The starting design is a nanobody modelled against a bacterial HicB family protein. Its CDR2 lies along a target strand and the neighbouring loop, while CDR1 and CDR3 rest against a helix.

Target: MKDRYIFPAIFNYADDGISVSFPDLPGCFTCGSTDEEAVQMAEEAMGLHLYGMERDGDPIPKPTQGDQLASCSFVSW

Starting nanobody: QVQLVESGGGLVQAGGSLRLSCTASGYTSSIYLLAWYRQAPGKERELVAAINKHGMTEYADSVKGRFTISRDNTKNTVSLQMDSLKPEDTAVYYCNALVRLGGGYYAEYFWGQGTQVTVSS

The two are predicted to dock like this:
């Protein structure tokens, strides 16, 4: 397993919390009630999904780059 | 450690509905995500719908508004309600679980054997 992965994540802020999704990782999404919690949960979700993909021998997608990420934060693992 | 058994597939005419069910057994308390994938002949397997441990859902664009994923934790089941079915929905549908197996982010995917859904025109 690599020592580090970096993927963009979309944080959607709503009255009932913060939802987080990963455009490059289908099925990888989570939430939190604060920015700190949302980042923490996003790192957990990404780590679990990447670990599972490597165990299955699935190729790890390349992170999306460029202007389509204007509203994204980056999460490292 | 986790076994997944699908049911509810079959033959249906276009515009019809089917409900798929998947029952999880074994070490189910650590299931992080439950999902449905599908694979048509000659195509790659694709995510159809997922529901995580927080109850949040995600859908493929091609099924959004037509398919609904739901989870019943008391029965350890995940269901996929498929409405307004189209011939292009014809595929083998697989139940999938992402299971946390230990401390840190140690995890593994488990897959069902699949159930055939055929939509005739």
């Amino acid at each position: 397993m690599k020592d580090r992965y970096i993927f963009p994540a979309i944080f959607n802020y709503a009255d009932d919390g913060i939802s987080v999704s990963f455009p490059d990782l289908p099925g990888c999404f989570t939430c939190g009630s604060t920015d700190e919690e949302a980042v923490q949960m996003a790192e957990e979700a990404m780590g679990l999904h990447l670990y599972g993909m490597e165990r299955d021998g699935d190729p790890i997608p390349k992170p999306t780059q460029g202007d389509q990420l204007a509203s994204c934060s980056f999460v490292s693992w | 450690q986790v076994q997944l058994v699908e049911s509810g597939g079959g033959l249906v005419q276009a515009g019809g509905s089917l409900r798929l069910s998947c029952t999880a057994s074994g070490y189910t308390s650590s299931i992080y995500l439950l999902a449905w994938y599908r694979q048509a002949p000659g195509k790659e397997r694709e995510l159809v719908a997922a529901i995580n441990k927080h109850g949040m859902t995600e859908y493929a664009d091609s099924v959004k508004g037509r398919f609904t994923i739901s989870r019943d934790n008391t029965k350890n089941t995940v269901s996929l309600q498929m409405d307004s079915l189209k011939p292009e929905d014809t595929a083998v549908y697989y139940c999938n679980a992402l299971v946390r197996l230990g401390g840190g982010y140690y995890a593994e995917y488990f897959w069902g054997q699949g159930t055939q859904v055929t939509v005739s025109s």

Numbering is sequential along each chain, not by an antibody scheme. All structures and outcomes here come from computer prediction, not measurement. Each step alters the working design, the leading sequence so far.

## Step 1: N52Q/Y106I

In CDR2, N52 lies against target F29 and hydrogen-bonds to its backbone. In CDR3, Y106 touches target Y51 and hydrogen-bonds to R55. The predicted effect of N52Q/Y106I is sharply reduced engagement, and the pair is discarded.

The variant cannot be placed reliably. Glutamine may be too long for the backbone bond, though either swap could be responsible.

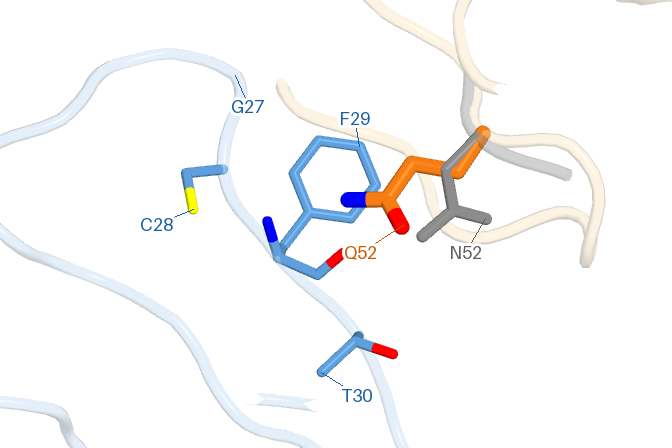
N52Q laid onto the earlier pose near target F29 and T30, with the old side chain gray, the new one orange and target residues blue. In every panel, a dashed line is a polar contact in that particular model; the discussion ignores those that don't recur across predictions.

## Step 2: L33T/A107G

L33 in CDR1 contacts target F29, and A107 in CDR3 contacts target L48. In silico, L33T/A107G should raise affinity, and both swaps enter the working design.

T33 only grazes target G27, but G107 forms a backbone-to-backbone hydrogen bond with target G52. Removing the methyl group may let the loop approach the helix. Binder Y32 gains a hydrogen bond to target T30, Y105 trades target L48 for E43, and Y106 releases target R55.

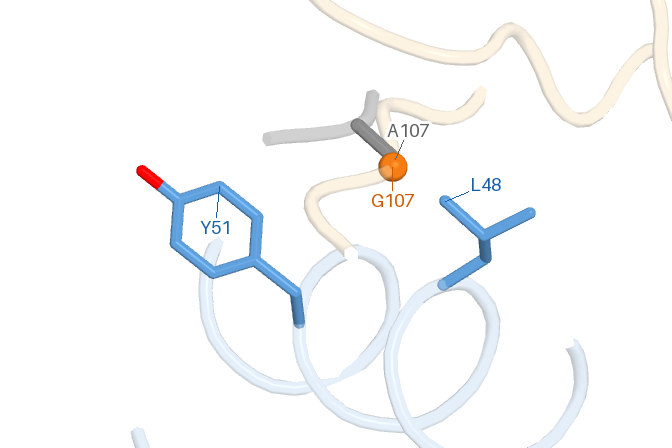
A107G beside target L48 and Y51.

## Step 3: Y32L/E58V

Y32 in CDR1 meets target A45 and L48 and hydrogen-bonds to T30. E58 in CDR2 touches target F29 and bonds to the backbone of G27. With Y32L/E58V, the modelled grip loosens greatly, so neither stays.

No dependable pose emerges. Both replacements are shorter and lack polar groups, so lost reach and hydrogen bonding are plausible causes.

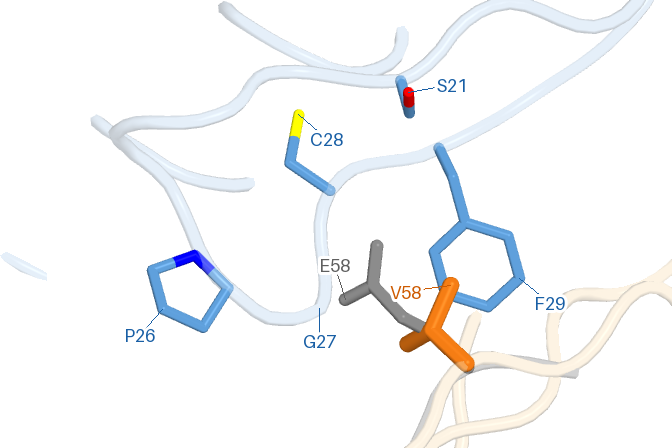
E58V laid onto the earlier pose near target P26, G27 and F29.

## Step 4: H54F/E58Q

In CDR2, H54 touches target C31 and hydrogen-bonds to T30, while E58 bonds to the target's G27 backbone. Predicted engagement improves with H54F/E58Q, which is carried forward.

F54 gives up the hydrogen bond but contacts both target C31 and M41, whose sulfur-containing side chains suit an aromatic ring. Q58 preserves glutamate's contacts without its charge. The added nonpolar contact may explain the gain, but the swaps are not separated.

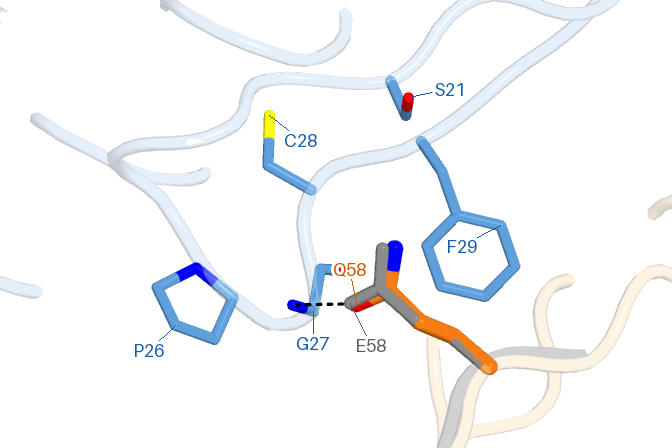
E58Q near target P26, G27 and F29.

## Step 5: F54T/Y106E

Binder F54 rests against target C31 and M41, and Y106 against target Y51. By computation, F54T/Y106E should lower affinity, and the working design stands.

E106 still reaches target Y51, but T54 has no lasting contact. Binder N52 loses its backbone bond, and Y32 switches its hydrogen bond from target T30 to E44. Despite small contact gains in CDR3, threonine seems too small to replace the ring.

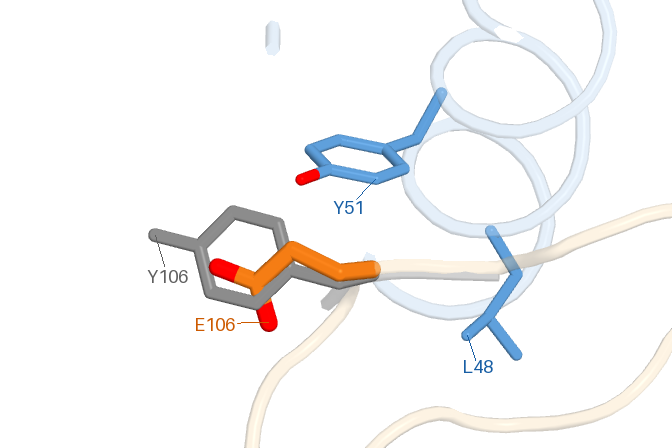
Y106E beside target L48 and Y51.

## Step 6: Y32T/G107K

Binder Y32 touches target T30, A45 and L48, while G107 bonds to the backbone of target G52. After Y32T/G107K, the predicted grip is much looser, and both are dropped.

The model finds no trustworthy arrangement. Threonine cannot cover the surface that tyrosine does, and lysine may crowd the close approach to the helix.

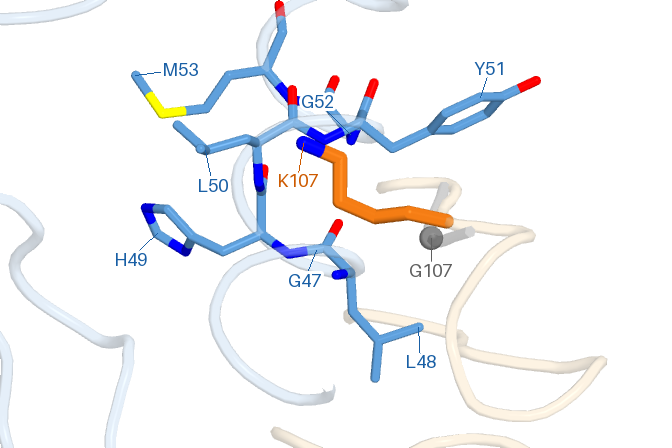
G107K laid onto the earlier pose near target L48, Y51 and G52.

## Step 7: G107S/Y109F

In CDR3, G107 bonds to target G52, while Y109 hydrogen-bonds to target H49 and lies across G52, M53 and D56. The computed effect of G107S/Y109F is improved engagement, and both join the working design.

S107 touches target L48 and hydrogen-bonds to the backbones of L48 and G52. F109 retains all four neighbours without the hydrogen bond. Binder L98 now meets target H49, while Y32 loses its bond to target T30 and Y105 leaves target E43. Serine appears small enough to fit while adding a useful hydroxyl, although F109 may also contribute.

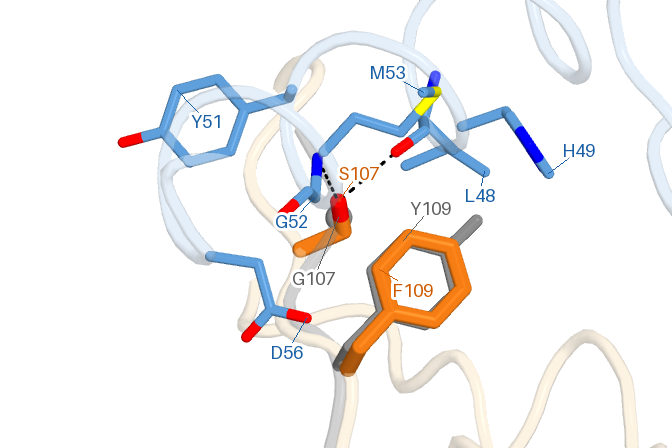
G107S and Y109F beside target L48, H49, G52, M53 and D56.

## Step 8: S29D/T57I

S29 in CDR1 has no persistent target contact, and T57 in CDR2 just brushes target F29. In silico, S29D/T57I should leave affinity about the same, so it is not adopted.

D29 and I57 remain as peripheral as their predecessors, which probably explains the tolerance.

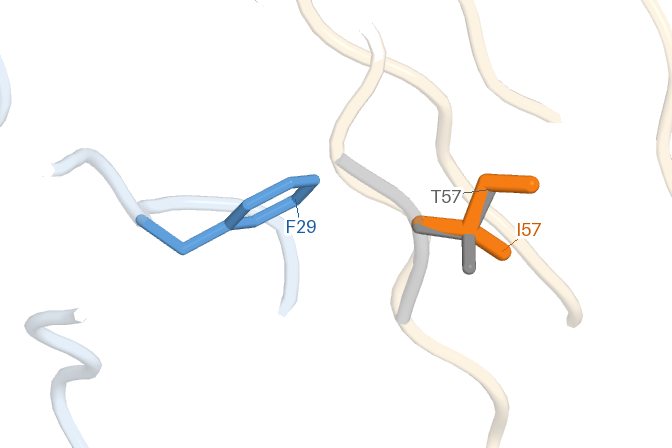
T57I beside target F29.

## Step 9: T57I/Y105P

Binder T57 skims target F29, and Y105 in CDR3 touches target W77. With T57I/Y105P, the modelled grip is much as it was, and the working design stays.

I57 remains marginal and P105 still meets target W77. Binder R100 adds nonpolar contact with target E44, while L98 loses target H49. Position 105 does not appear to need an aromatic ring.

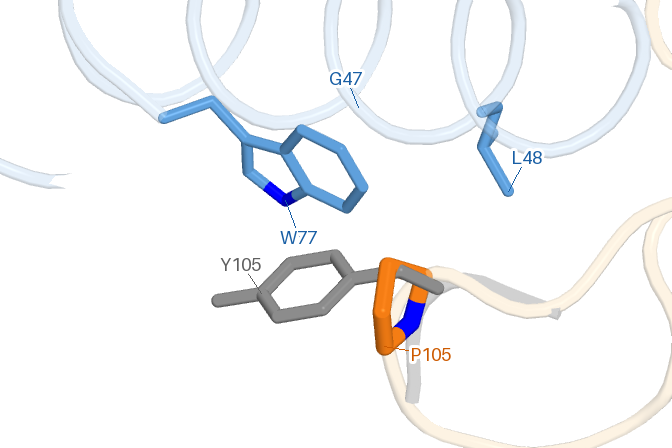
Y105P near target G47, L48 and W77.

## Step 10: A50R/M56I

In CDR2, A50 sits against target F29, and M56 stretches along target F29, T30 and C31. Predicted engagement falls steeply with A50R/M56I, which is set aside.

No convincing pose remains. Arginine may overfill alanine's space, and branched isoleucine may follow the strand less well than flexible methionine.

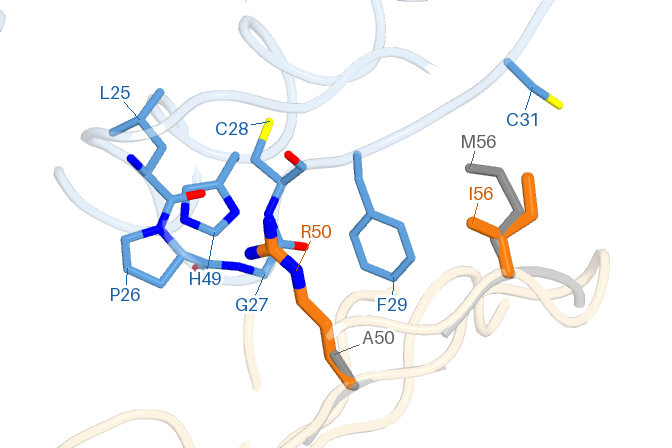
A50R and M56I laid onto the earlier pose near target G27, F29 and C31.

## Step 11: L101E/Y105F

In CDR3, L101 grazes target R55 and Y105 contacts target W77. By computation, L101E/Y105F should scarcely alter affinity, and it is not retained.

E101 forms a salt bridge with target R55, the backbone of binder S107 also bonds to R55, and F105 shifts to target E44. The contacts do not explain why these additions bring no clear gain.

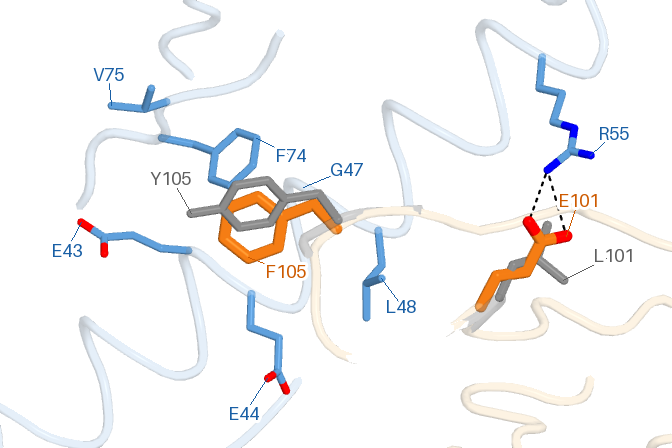
L101E and Y105F near target E44, L48 and R55.

## Step 12: L101G/Y106Q

Binder L101 lightly touches target R55, and Y106 leans on target Y51. L101G/Y106Q leaves the predicted grip essentially unchanged, and the working design continues.

G101 makes no lasting contact, while Q106 keeps target Y51. Binder R100 gains nonpolar contact with target E44, and L98 loses target H49. Neither original side chain seems essential.

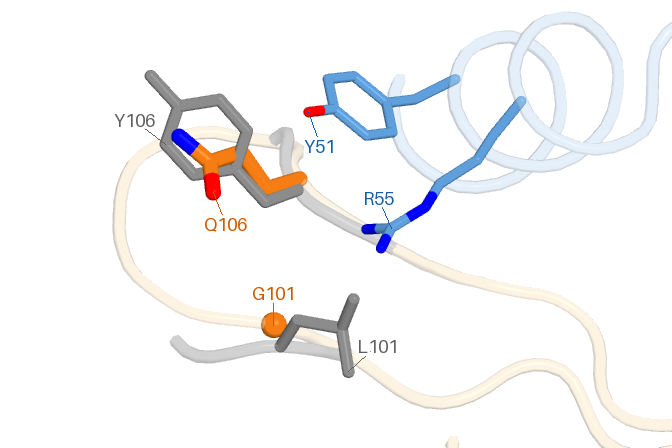
L101G and Y106Q near target Y51 and R55.

## Step 13: R100N/Y105V

R100 in CDR3 touches target L48 and forms a salt bridge with E44, while Y105 meets target W77. Computed engagement with R100N/Y105V is comparable to that of the working design, which is kept.

N100 and V105 preserve the contacts with target L48 and W77. The salt bridge disappears, suggesting that it contributes little, perhaps because water competes for the charges.

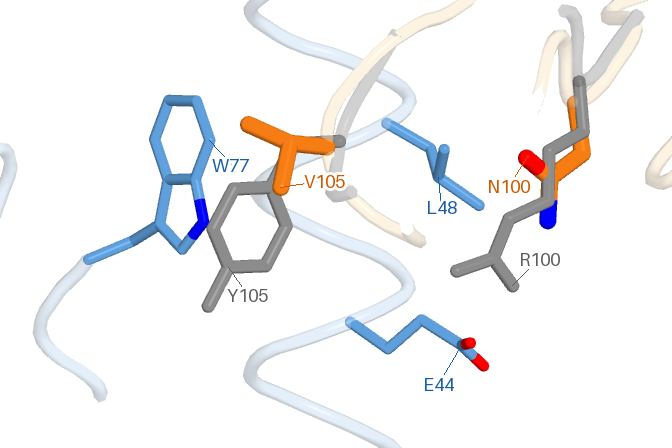
R100N and Y105V near target E44, L48 and W77.

## Step 14: Y106R/S107R

Binder Y106 contacts target Y51, and S107 bonds to the backbones of target L48 and G52. In silico, Y106R/S107R should lower affinity substantially, and it is discarded.

R106 brings positive charge close to target R55. R107 touches target L48 and Y51 but loses both hydrogen bonds. Repulsion and the missing bonds could each contribute.

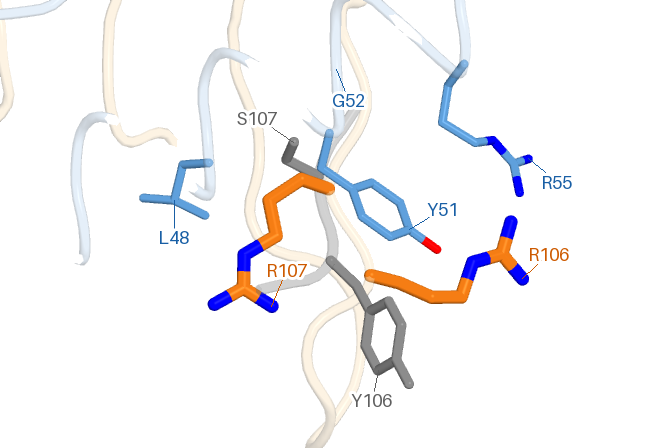
Y106R and S107R near target L48, Y51, G52 and R55.

## Step 15: N52F/S107I

Binder N52 hydrogen-bonds to the target backbone at F29, and S107 does so at L48 and G52. With N52F/S107I, the modelled grip is far looser, and neither swap stays.

The complex has no reliable pose. Both swaps put bulky nonpolar groups where small polar ones meet the target backbone, probably disrupting fit and bonding together.

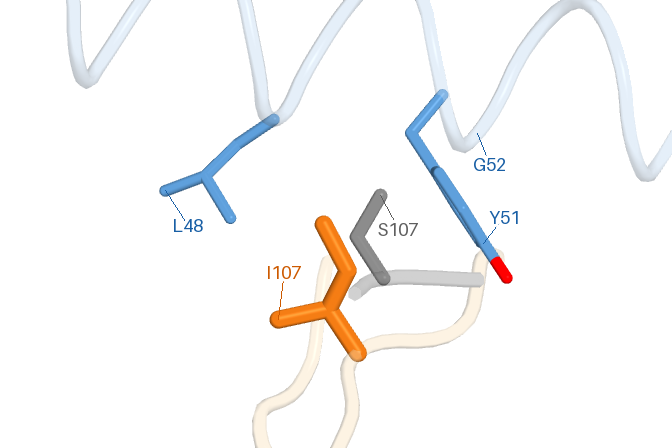
S107I laid onto the earlier pose near target L48, Y51 and G52.

## Step 16: R100H/G104V

In CDR3, R100 pairs with target E44 and touches L48, which G104 also skims. The predicted effect of R100H/G104V on engagement is negligible, so the working design is unchanged.

H100 keeps target L48 without the salt bridge, again suggesting that the charge pair is dispensable. V104 remains at the margin.

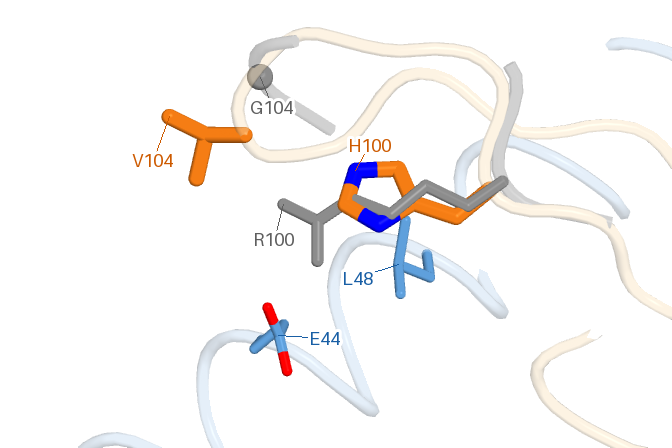
R100H and G104V near target E44 and L48.

## The resulting design

The best design comes from step 7 and differs from the start by L33T/H54F/E58Q/A107S/Y109F. It is predicted to bind far better than the starting nanobody, with moderate confidence in the modelled interface.

Final nanobody: QVQLVESGGGLVQAGGSLRLSCTASGYTSSIYTLAWYRQAPGKERELVAAINKFGMTQYADSVKGRFTISRDNTKNTVSLQMDSLKPEDTAVYYCNALVRLGGGYYSEFFWGQGTQVTVSS

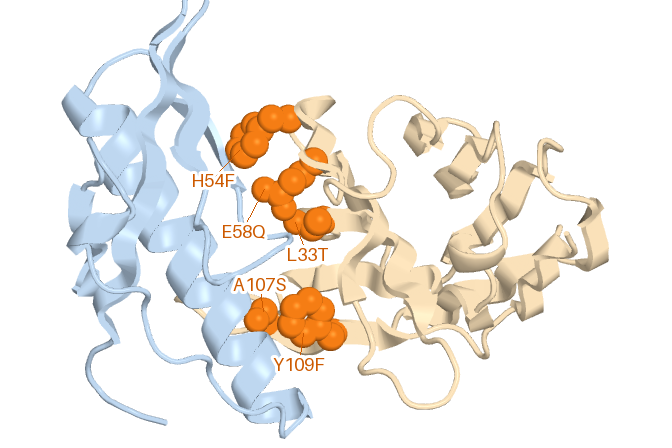
The final complex, with the target pale blue, the binder pale orange and side chains that differ from the start as orange spheres.

## What this target wants

The predictions favor a close fit to two surfaces, though the paired swaps leave individual contributions uncertain. Along the target's G27 to C31 segment, they favor small A50, flexible M56, and polar N52 and Q58 that reach the backbone. An aromatic ring at binder position 54 suits target C31 and M41.

Along the helix, they favor keeping binder Y32 against target A45 and L48, a small residue such as serine at 107, and a ring at 109 across target H49, G52, M53 and D56. Binder L47, L98, E108 and W111 also make contacts but are never varied.

Binder positions 29, 57, 100, 101, 104 and 105 tolerate the swaps tried, and 106 accepts glutamine. Adding or removing salt bridges at 100 and 101 changes little. The predictions argue against larger side chains at 50, 52 or 107, smaller ones at 32 or 54, valine at 58, and positive charge at 106 beside target R55.